Editing a nanobody against an Arabidopsis TFIIS N-terminal domain-containing protein

Target sequence: MQKQEFLELFKAAQRAAKYASDENSPEVSRCIQFVKRLKEAPASLDCDVVVNTNSIGNGIRFLRDHKNPLIRSEAELLSDLWLKYLYATGRKQKSTDSV

Starting nanobody, numbered sequentially along the chain: QVQLQESGGGLVQAGGSLRLSCAASGTVYNILVMGWYRQAPGKEREFVATITRSGRTSYADSVKGRFTISRDNAKNTVYLQMNSLKPEDTAVYYCAVLEESPGSSTRLLAYWGQGTQVTVSS

Modelled complex:
């Protein structure tokens, strides 16, 4: 999966979620399918693109705060996976003692 | 900025217990995931445990049943209760946090601490 495909899938998930309700529907299923595909992205995908990118930050907040509980759950799983990838790849922002 | 302060490491005999703590301070907005990883000398970093804001936990197979992660969202603090410790658990343990910034232009920010040493003697 390339960076541009990742960003397009993430936008598609948000579009599906925009029209989704708190009930099961084609839009909910489509959103969840897109989020599941994003979770299949290789750990070598540049995690700096995921972290520090406004479109990713705004999008995951929208999904995580969604009225549909299945969409919220998948967004939490995606966020958990991103933290694990940051550790596995060694790419991270280290907490510092500011001088 | 977020500062992470680990504590609770030390020397313990095999079979013993330790409780690690990590407090996030500074400009903290909304922490999505907190977790622990570890690194022994000459080895790669190893995932240990994570906990999401809603309380969902995940553990490495090597620590399941012995370690318990918990968090206090009001204090922005994550804990790792380590029981039945083995010499193989000897490592530097690092706290890690994934947070989102406030406002209409949200960013995801990742932080990790300086680490706390855990040494398990046989």
């Amino acid at each position: 999966m390339q960076k541009q495909e990742f960003l397009e899938l993430f936008k598609a998930a948000q579009r599906a979620a925009k029209y989704a309700s708190d009930e099961n529907s084609p839009e909910v299923s489509r959103c969840i399918q897109f989020v599941k595909r994003l979770k299949e992205a290789p750990a070598s995908l540049d995690c700096d693109v995921v972290v520090n990118t406004n479109s990713i930050g705004n999008g995951i907040r929208f999904l995580r705060d969604h009225k549909n509980p299945l969409i919220r759950s998948e967004a939490e799983l995606l966020s958990d996976l991103w933290l694990k990838y940051l550790y596995a790849t060694g790419r991270k922002q280290k907490s510092t003692d500011s001088v | 900025q977020v500062q992470l302060q680990e504590s609770g490491g030390g020397l313990v005999q095999a079979g013993g217990s330790l409780r690690l703590s990590c407090a996030a301070s500074g400009t903290v907005y909304n922490i999505l995931v907190m977790g622990w990883y570890r690194q022994a000398p000459g080895k790669e970093r190893e995932f240990v445990a994570t906990i999401t804001r809603s309380g969902r936990t995940s553990y490495a197979d090597s620590v399941k049943g012995r370690f318990t992660i918990s968090r206090d969202n009001a204090k922005n603090t994550v804990y790792l209760q380590m029981n039945s410790l083995k010499p193989e658990d000897t490592a530097v343990y690092y706290c890690a946090v994934l947070e989102e910034s406030p406002g209409s232009s949200t960013r995801l920010l990742a932080y990790w601490g300086q680490g706390t040493q855990v040494t398990v003697s046989s």

Every structure and effect on binding here is a computed estimate, and none has been measured.

Provided S105Y and T106I are present in CDR3, the binder's predicted hold on the target stays about the same. Y105 gives up serine's hydrogen bond to target N54. I106 loses threonine's side-chain hydrogen bonds to target N58 and R61 but rests against both and keeps the backbone bond to N58. Packing, along with a new salt bridge from binder R56 to target E76, may offset the losses. The starting design remains the current lead.

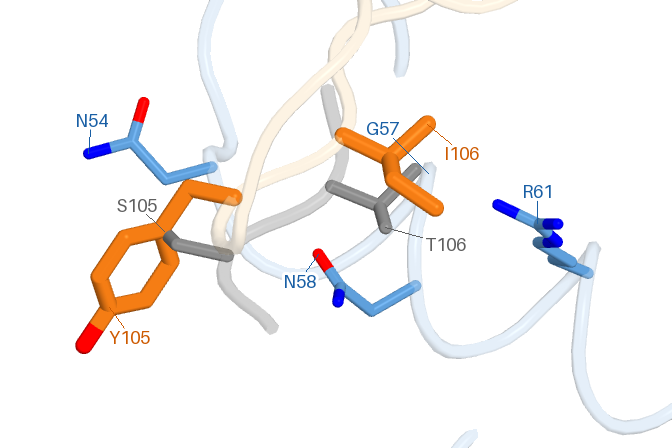
T106I and S105Y near target N54, G57, N58 and R61, with old side chains gray, new ones orange and target residues blue. Dashes in these pictures mark polar contacts in a single prediction; the text counts only contacts that most of the models share.

For the mutant carrying L98F, S105T and Y111F in CDR3, predicted association is strongly disfavored relative to the current lead. Before the edits, L98 lies against target S79 and L83, S105 hydrogen-bonds to target N54, and Y111 grazes target Q93. The mutant cannot be placed reliably. Phenylalanine may crowd the leucine's site, but no edit is tested alone, and none is kept.

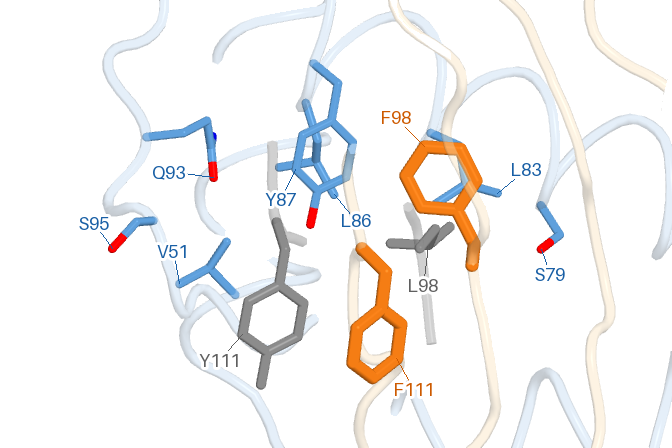
L98F and Y111F with target residues including S79, L83 and Q93.

Mutant E100W with S105Y behaves in the model as a weaker binder. The edits remove the salt bridge from CDR3 E100 to target R64 and the serine's bond to target N54. No dependable pose shows what the aromatic rings offer in return, and the pair is dropped.

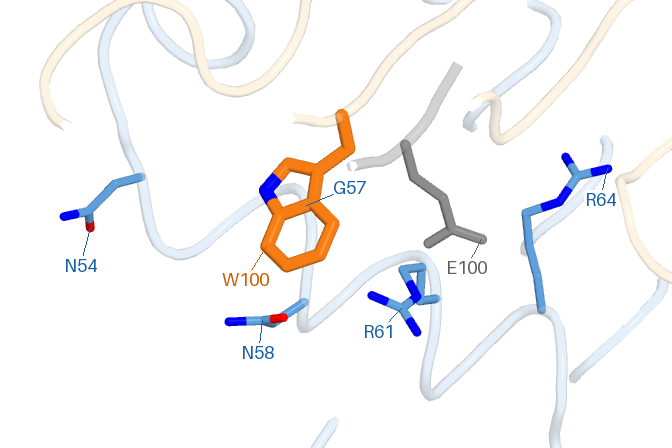
E100W near target G57, R61 and R64.

Next come E100W and T106I, and predicted binding worsens. The salt bridge to target R64 goes again, now with the threonine hydroxyl that bonds to target N58 and R61. The pose is again uncertain. Tryptophan, common to both mutants, seems a poor trade in these settings, and the current lead stands.

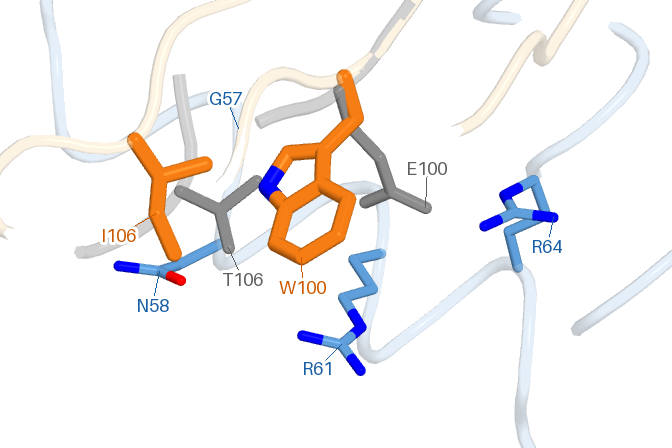
T106I and E100W near target G57, N58, R61 and R64.

The combination of T52H, E100W and S105Y appears beneficial to predicted binding. In CDR2, T52 only brushes target E76, whereas H52 lies against it and hydrogen-bonds to target D80. W100 spreads over target G57, I60, R61 and R64 and bonds to the G57 backbone, while Y105 leans on target R61 and makes a backbone bond with N58. Only T52H separates this mutant from the earlier E100W and S105Y pair, so histidine makes the difference, perhaps by anchoring a pose in which the rings fit. This mutant becomes the current lead.

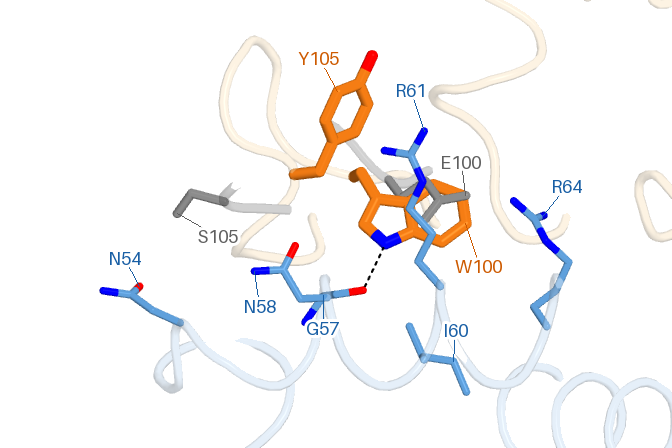
E100W and S105Y near target G57, N58, I60, R61 and R64.

R53I in CDR2 is evaluated with L98D and L108R in CDR3, and the predicted call is very unfavorable. R53I removes a positive charge near target R64. The other edits put charges in place of leucines, with L108 nestled against target V50, G57, I60 and W82, and L98 lightly touching target W82 and L83. Burying charge there is probably costly, though the mutant has no reliable pose to confirm it. The edits are discarded.

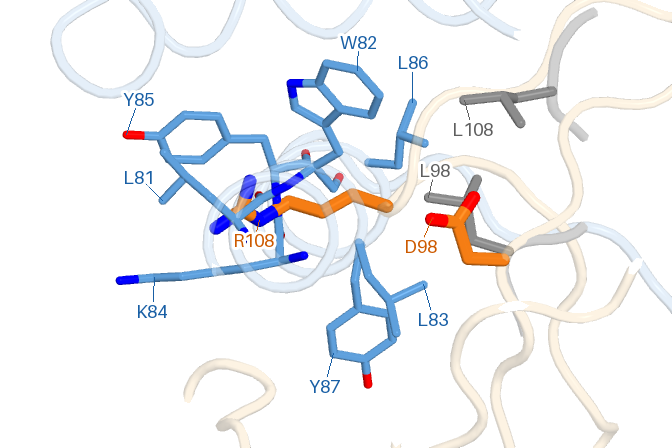
L108R and L98D laid onto the earlier design's pose, near target W82, L83 and L86.

Provided S58R and Y105Q are present, the modelled hold on the target is essentially unchanged. In CDR2, R58 replaces serine's hydrogen bond to target D80 with a salt bridge and also meets target L77. Q105 loses tyrosine's contacts with target N58 and R61. The pose shifts, with binder H52 gaining target R64 and binder Y37 leaving target Y87. Gains and losses may cancel, and the current lead stays.

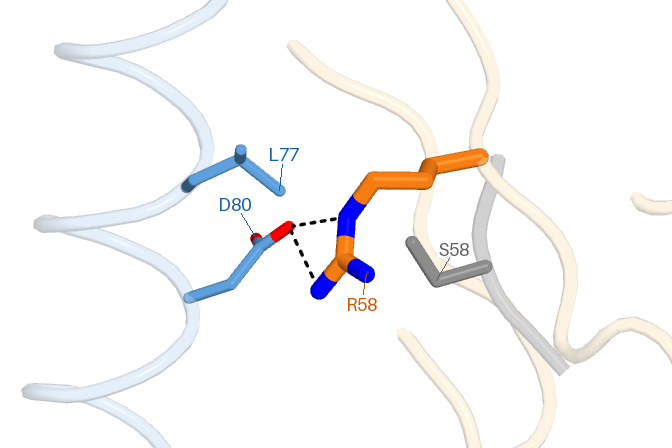
S58R beside target L77 and D80.

For the binder carrying E99M, predicted association is favored over the current lead. Neither residue at this CDR3 position touches the target steadily, so contacts do not explain the gain. An effect on loop shape or overall charge is possible. M99 is carried forward.

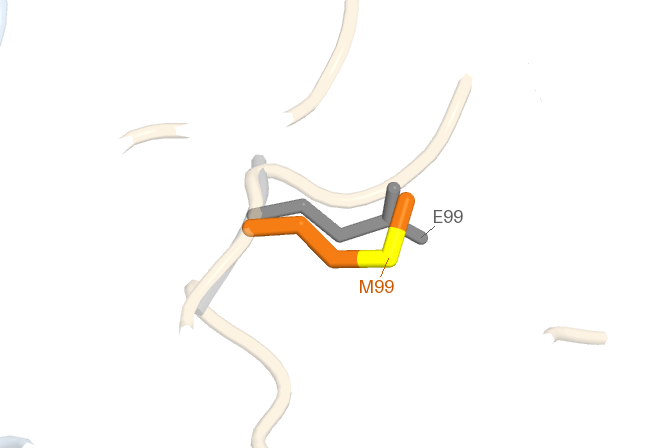
E99M, with no target residue close enough to draw.

Mutant V33E behaves in the prediction as a severely compromised binder. In CDR1, V33 sits against target S79 and L83, and glutamate leaves the complex without a trustworthy pose. A carboxylate likely suits neither the greasy leucine nor the nearby target D80. Valine stays.

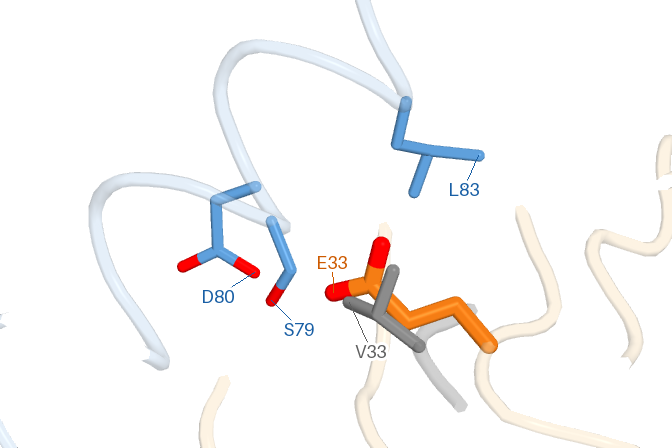
V33E near target S79, D80 and L83.

Next is the reversion H52T, and predicted binding worsens sharply. The ring that rests on target E76 and hydrogen-bonds to D80 is gone, and the binder can no longer be placed with confidence. Threonine is presumably too short to do both jobs. This single edit supports H52 as an anchor, and histidine is retained.

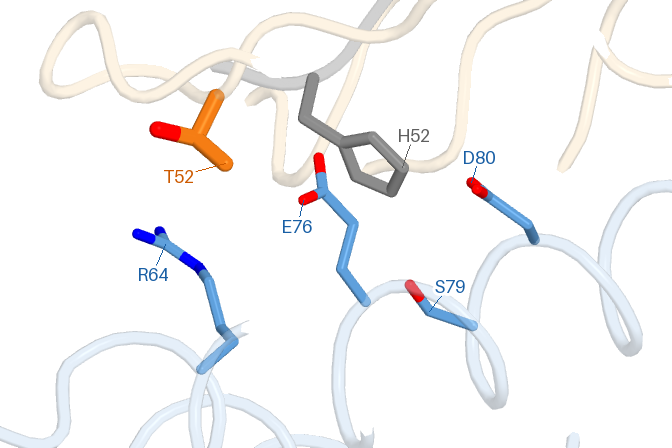
H52T near target R64, E76, S79 and D80.

The CDR3 pair V97G and T106I appears helpful to modelled binding. Position 97 only skims target L83 either way, and I106 keeps threonine's contact with target N54 and its backbone bond to G57. Binder L98 gains target L86, while a few contacts elsewhere lapse. These small changes do not clearly explain the gain or assign it to either edit. Both enter the current lead.

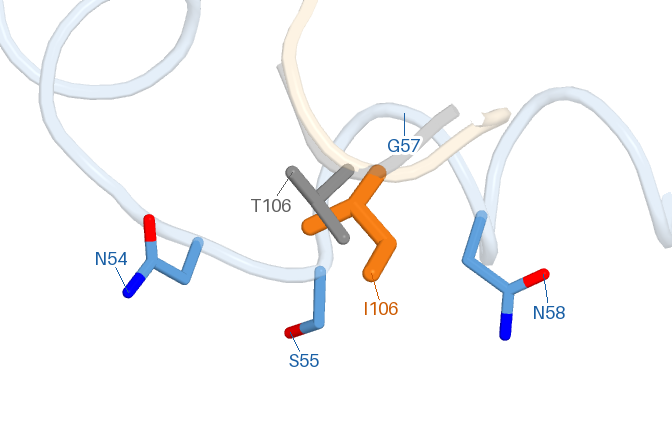
T106I near target N54, G57 and N58.

S54I, S58N and I106L are evaluated together, and the predicted call is unfavorable. The CDR2 serines hydrogen-bond to target E76 and D80, respectively, and their replacements hardly reach those acids. L106 keeps isoleucine's contacts with target N54 and G57. The lost hydroxyl bonds are therefore the likelier cause, and the mutant is set aside.

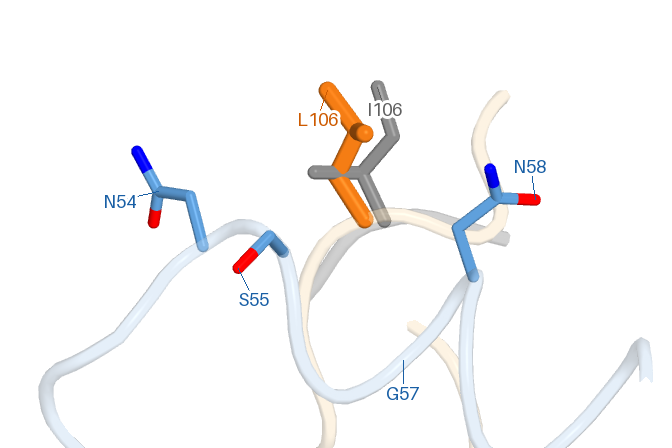
I106L near target N54, G57 and N58.

Provided H52Y and R53E are present in CDR2, the binder's hold is expected to loosen greatly. Y52 still covers target E76 and D80 but lacks histidine's hydrogen bond to D80, and binder S58 loses its bond to that acid too. E53 removes the like charge beside target R64, yet only rests against it without forming a salt bridge. Disrupted bonding around D80 may be responsible, although the edits are not separated. Neither is kept.

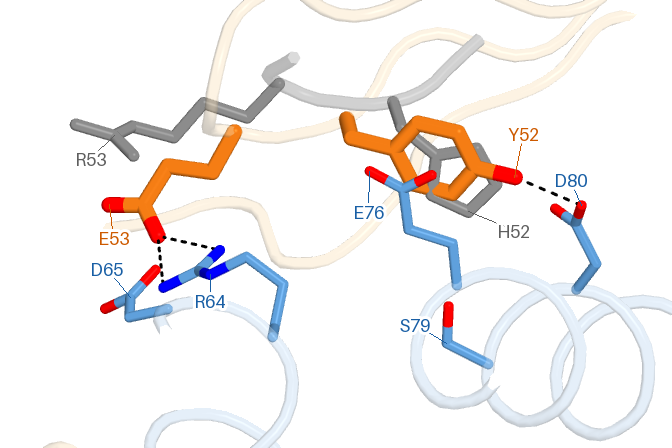
H52Y and R53E near target R64, D65, E76 and D80.

For the binder carrying H52T and W100E, modelled association is heavily disfavored. E100 forms salt bridges with target R61 and R64 in place of tryptophan's broad contact and its bond to the G57 backbone. T52 loses target D80, and binder L32 and V33 slip off target S79. The salt bridges evidently do not compensate, but H52T is very damaging alone, so the cost of W100E is unclear. The current lead stands.

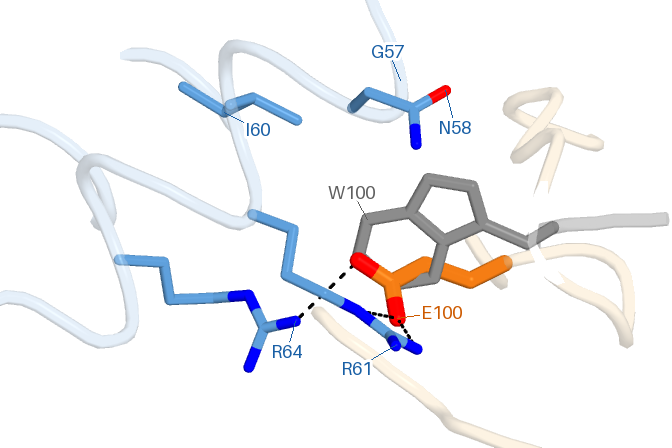
W100E near target G57, I60, R61 and R64.

Mutant T50Y behaves as a far poorer binder in the model. In CDR2, the small T50 hydrogen-bonds to target D80, and with tyrosine no credible pose emerges. The long ring probably cannot fit while bringing its hydroxyl to the same spot. Threonine stays.

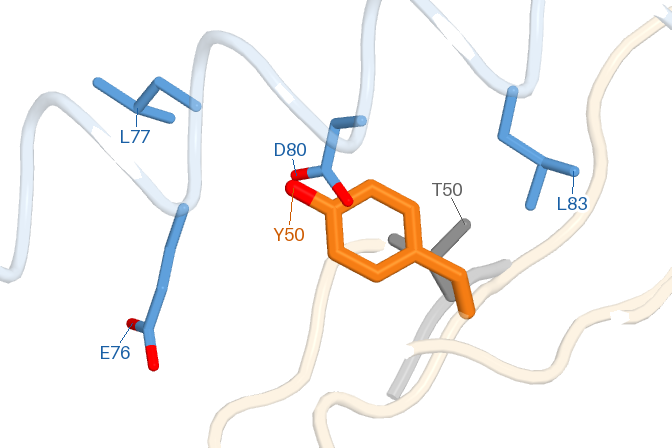
T50Y laid onto the earlier design's pose, near target E76, L77, D80 and L83.

Next come S104G and L109R in CDR3, and predicted binding improves. Position 104 has no lasting target contact before or after. L109 touches target D97, whereas R109 lies along target Q93, and binder H52 and R56 gain contacts with the target's E76 backbone and S73, respectively. Arginine may suit this polar loop, or glycine may ease a turn in CDR3, but their shares are unknown. Both are carried forward.

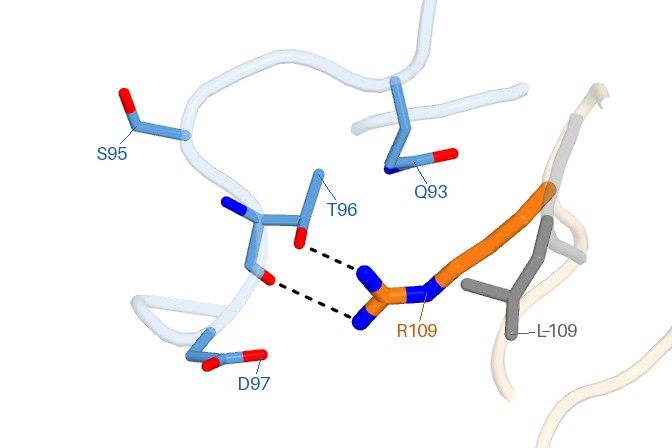
L109R near target Q93, T96 and D97.

S101R appears inconsequential for predicted binding. Neither side chain at this CDR3 position engages the target steadily, so the added charge seems to find no partner. The current lead keeps serine.

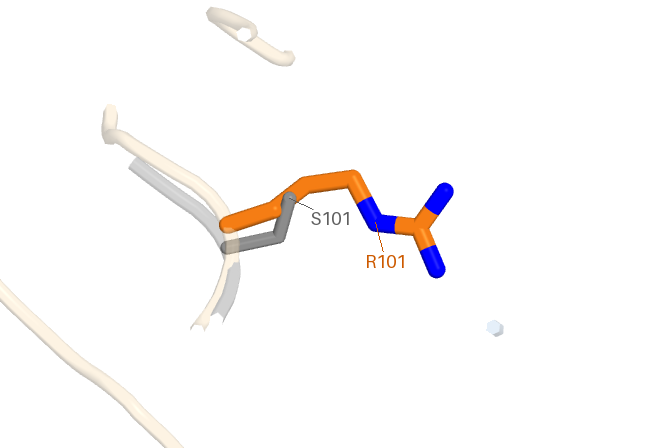
S101R, with no target residue close enough to draw.

L32I in CDR1 is evaluated with L108V in CDR3, and the predicted call is unfavorable. L32 fits against target I60, R64 and S79, whereas I32 only grazes the last two. V108 keeps target V50 but loses G57 and W82. Both replacements branch nearer the backbone and seem to lack leucine's reach, so the leucines stay.

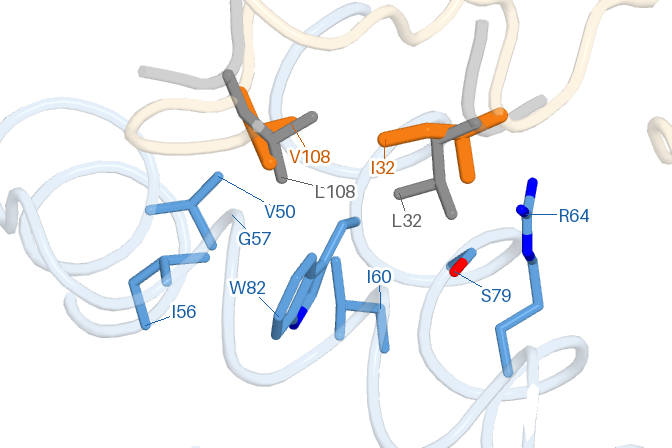
L108V and L32I near target V50, G57, I60, R64, S79 and W82.

The best design overall carries T52H, V97G, E99M, E100W, S104G, S105Y, T106I and L109R. It has a confidently modelled interface and is predicted to bind far better than the start.

Final sequence: QVQLQESGGGLVQAGGSLRLSCAASGTVYNILVMGWYRQAPGKEREFVATIHRSGRTSYADSVKGRFTISRDNAKNTVYLQMNSLKPEDTAVYYCAGLMWSPGGYIRLRAYWGQGTQVTVSS

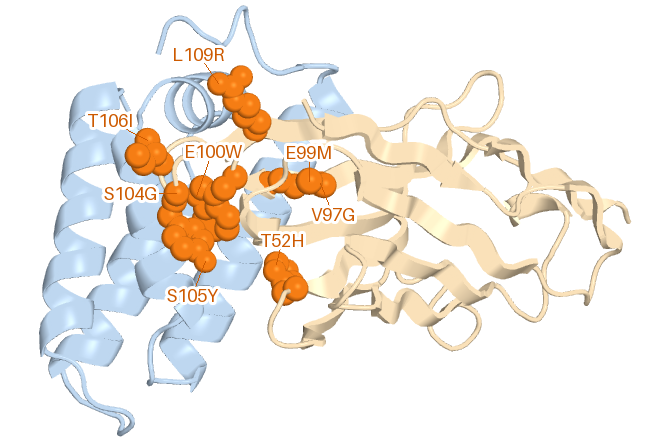
The final complex, with the target pale blue, the binder pale orange and side chains that differ from the start as orange spheres.

The predictions favor hydrogen-bond donors in CDR2 facing target E76 and D80. Histidine at binder position 52 has the strongest support, alongside the small hydroxyl side chains of T50, S54 and S58, although arginine at 58 is tolerated in one combination. They also favor nonpolar side chains at binder L32, V33, L98 and L108 over the patch formed by target V50, I60, S79, W82 and L83. With H52 in place, binder W100 and Y105 fit the helix bearing target G57, R61 and R64. Framework Y37, R45, Y94 and W112 gather around target Y87, though they are never varied. M99 helps for reasons the contacts do not show, and G97, G104, I106 and R109 are supported only as members of pairs.

The predictions argue against charge on the nonpolar patch, a bulky ring at binder position 50, trading L32 and L108 together for beta-branched residues, and giving up the hydrogen bonds to target D80.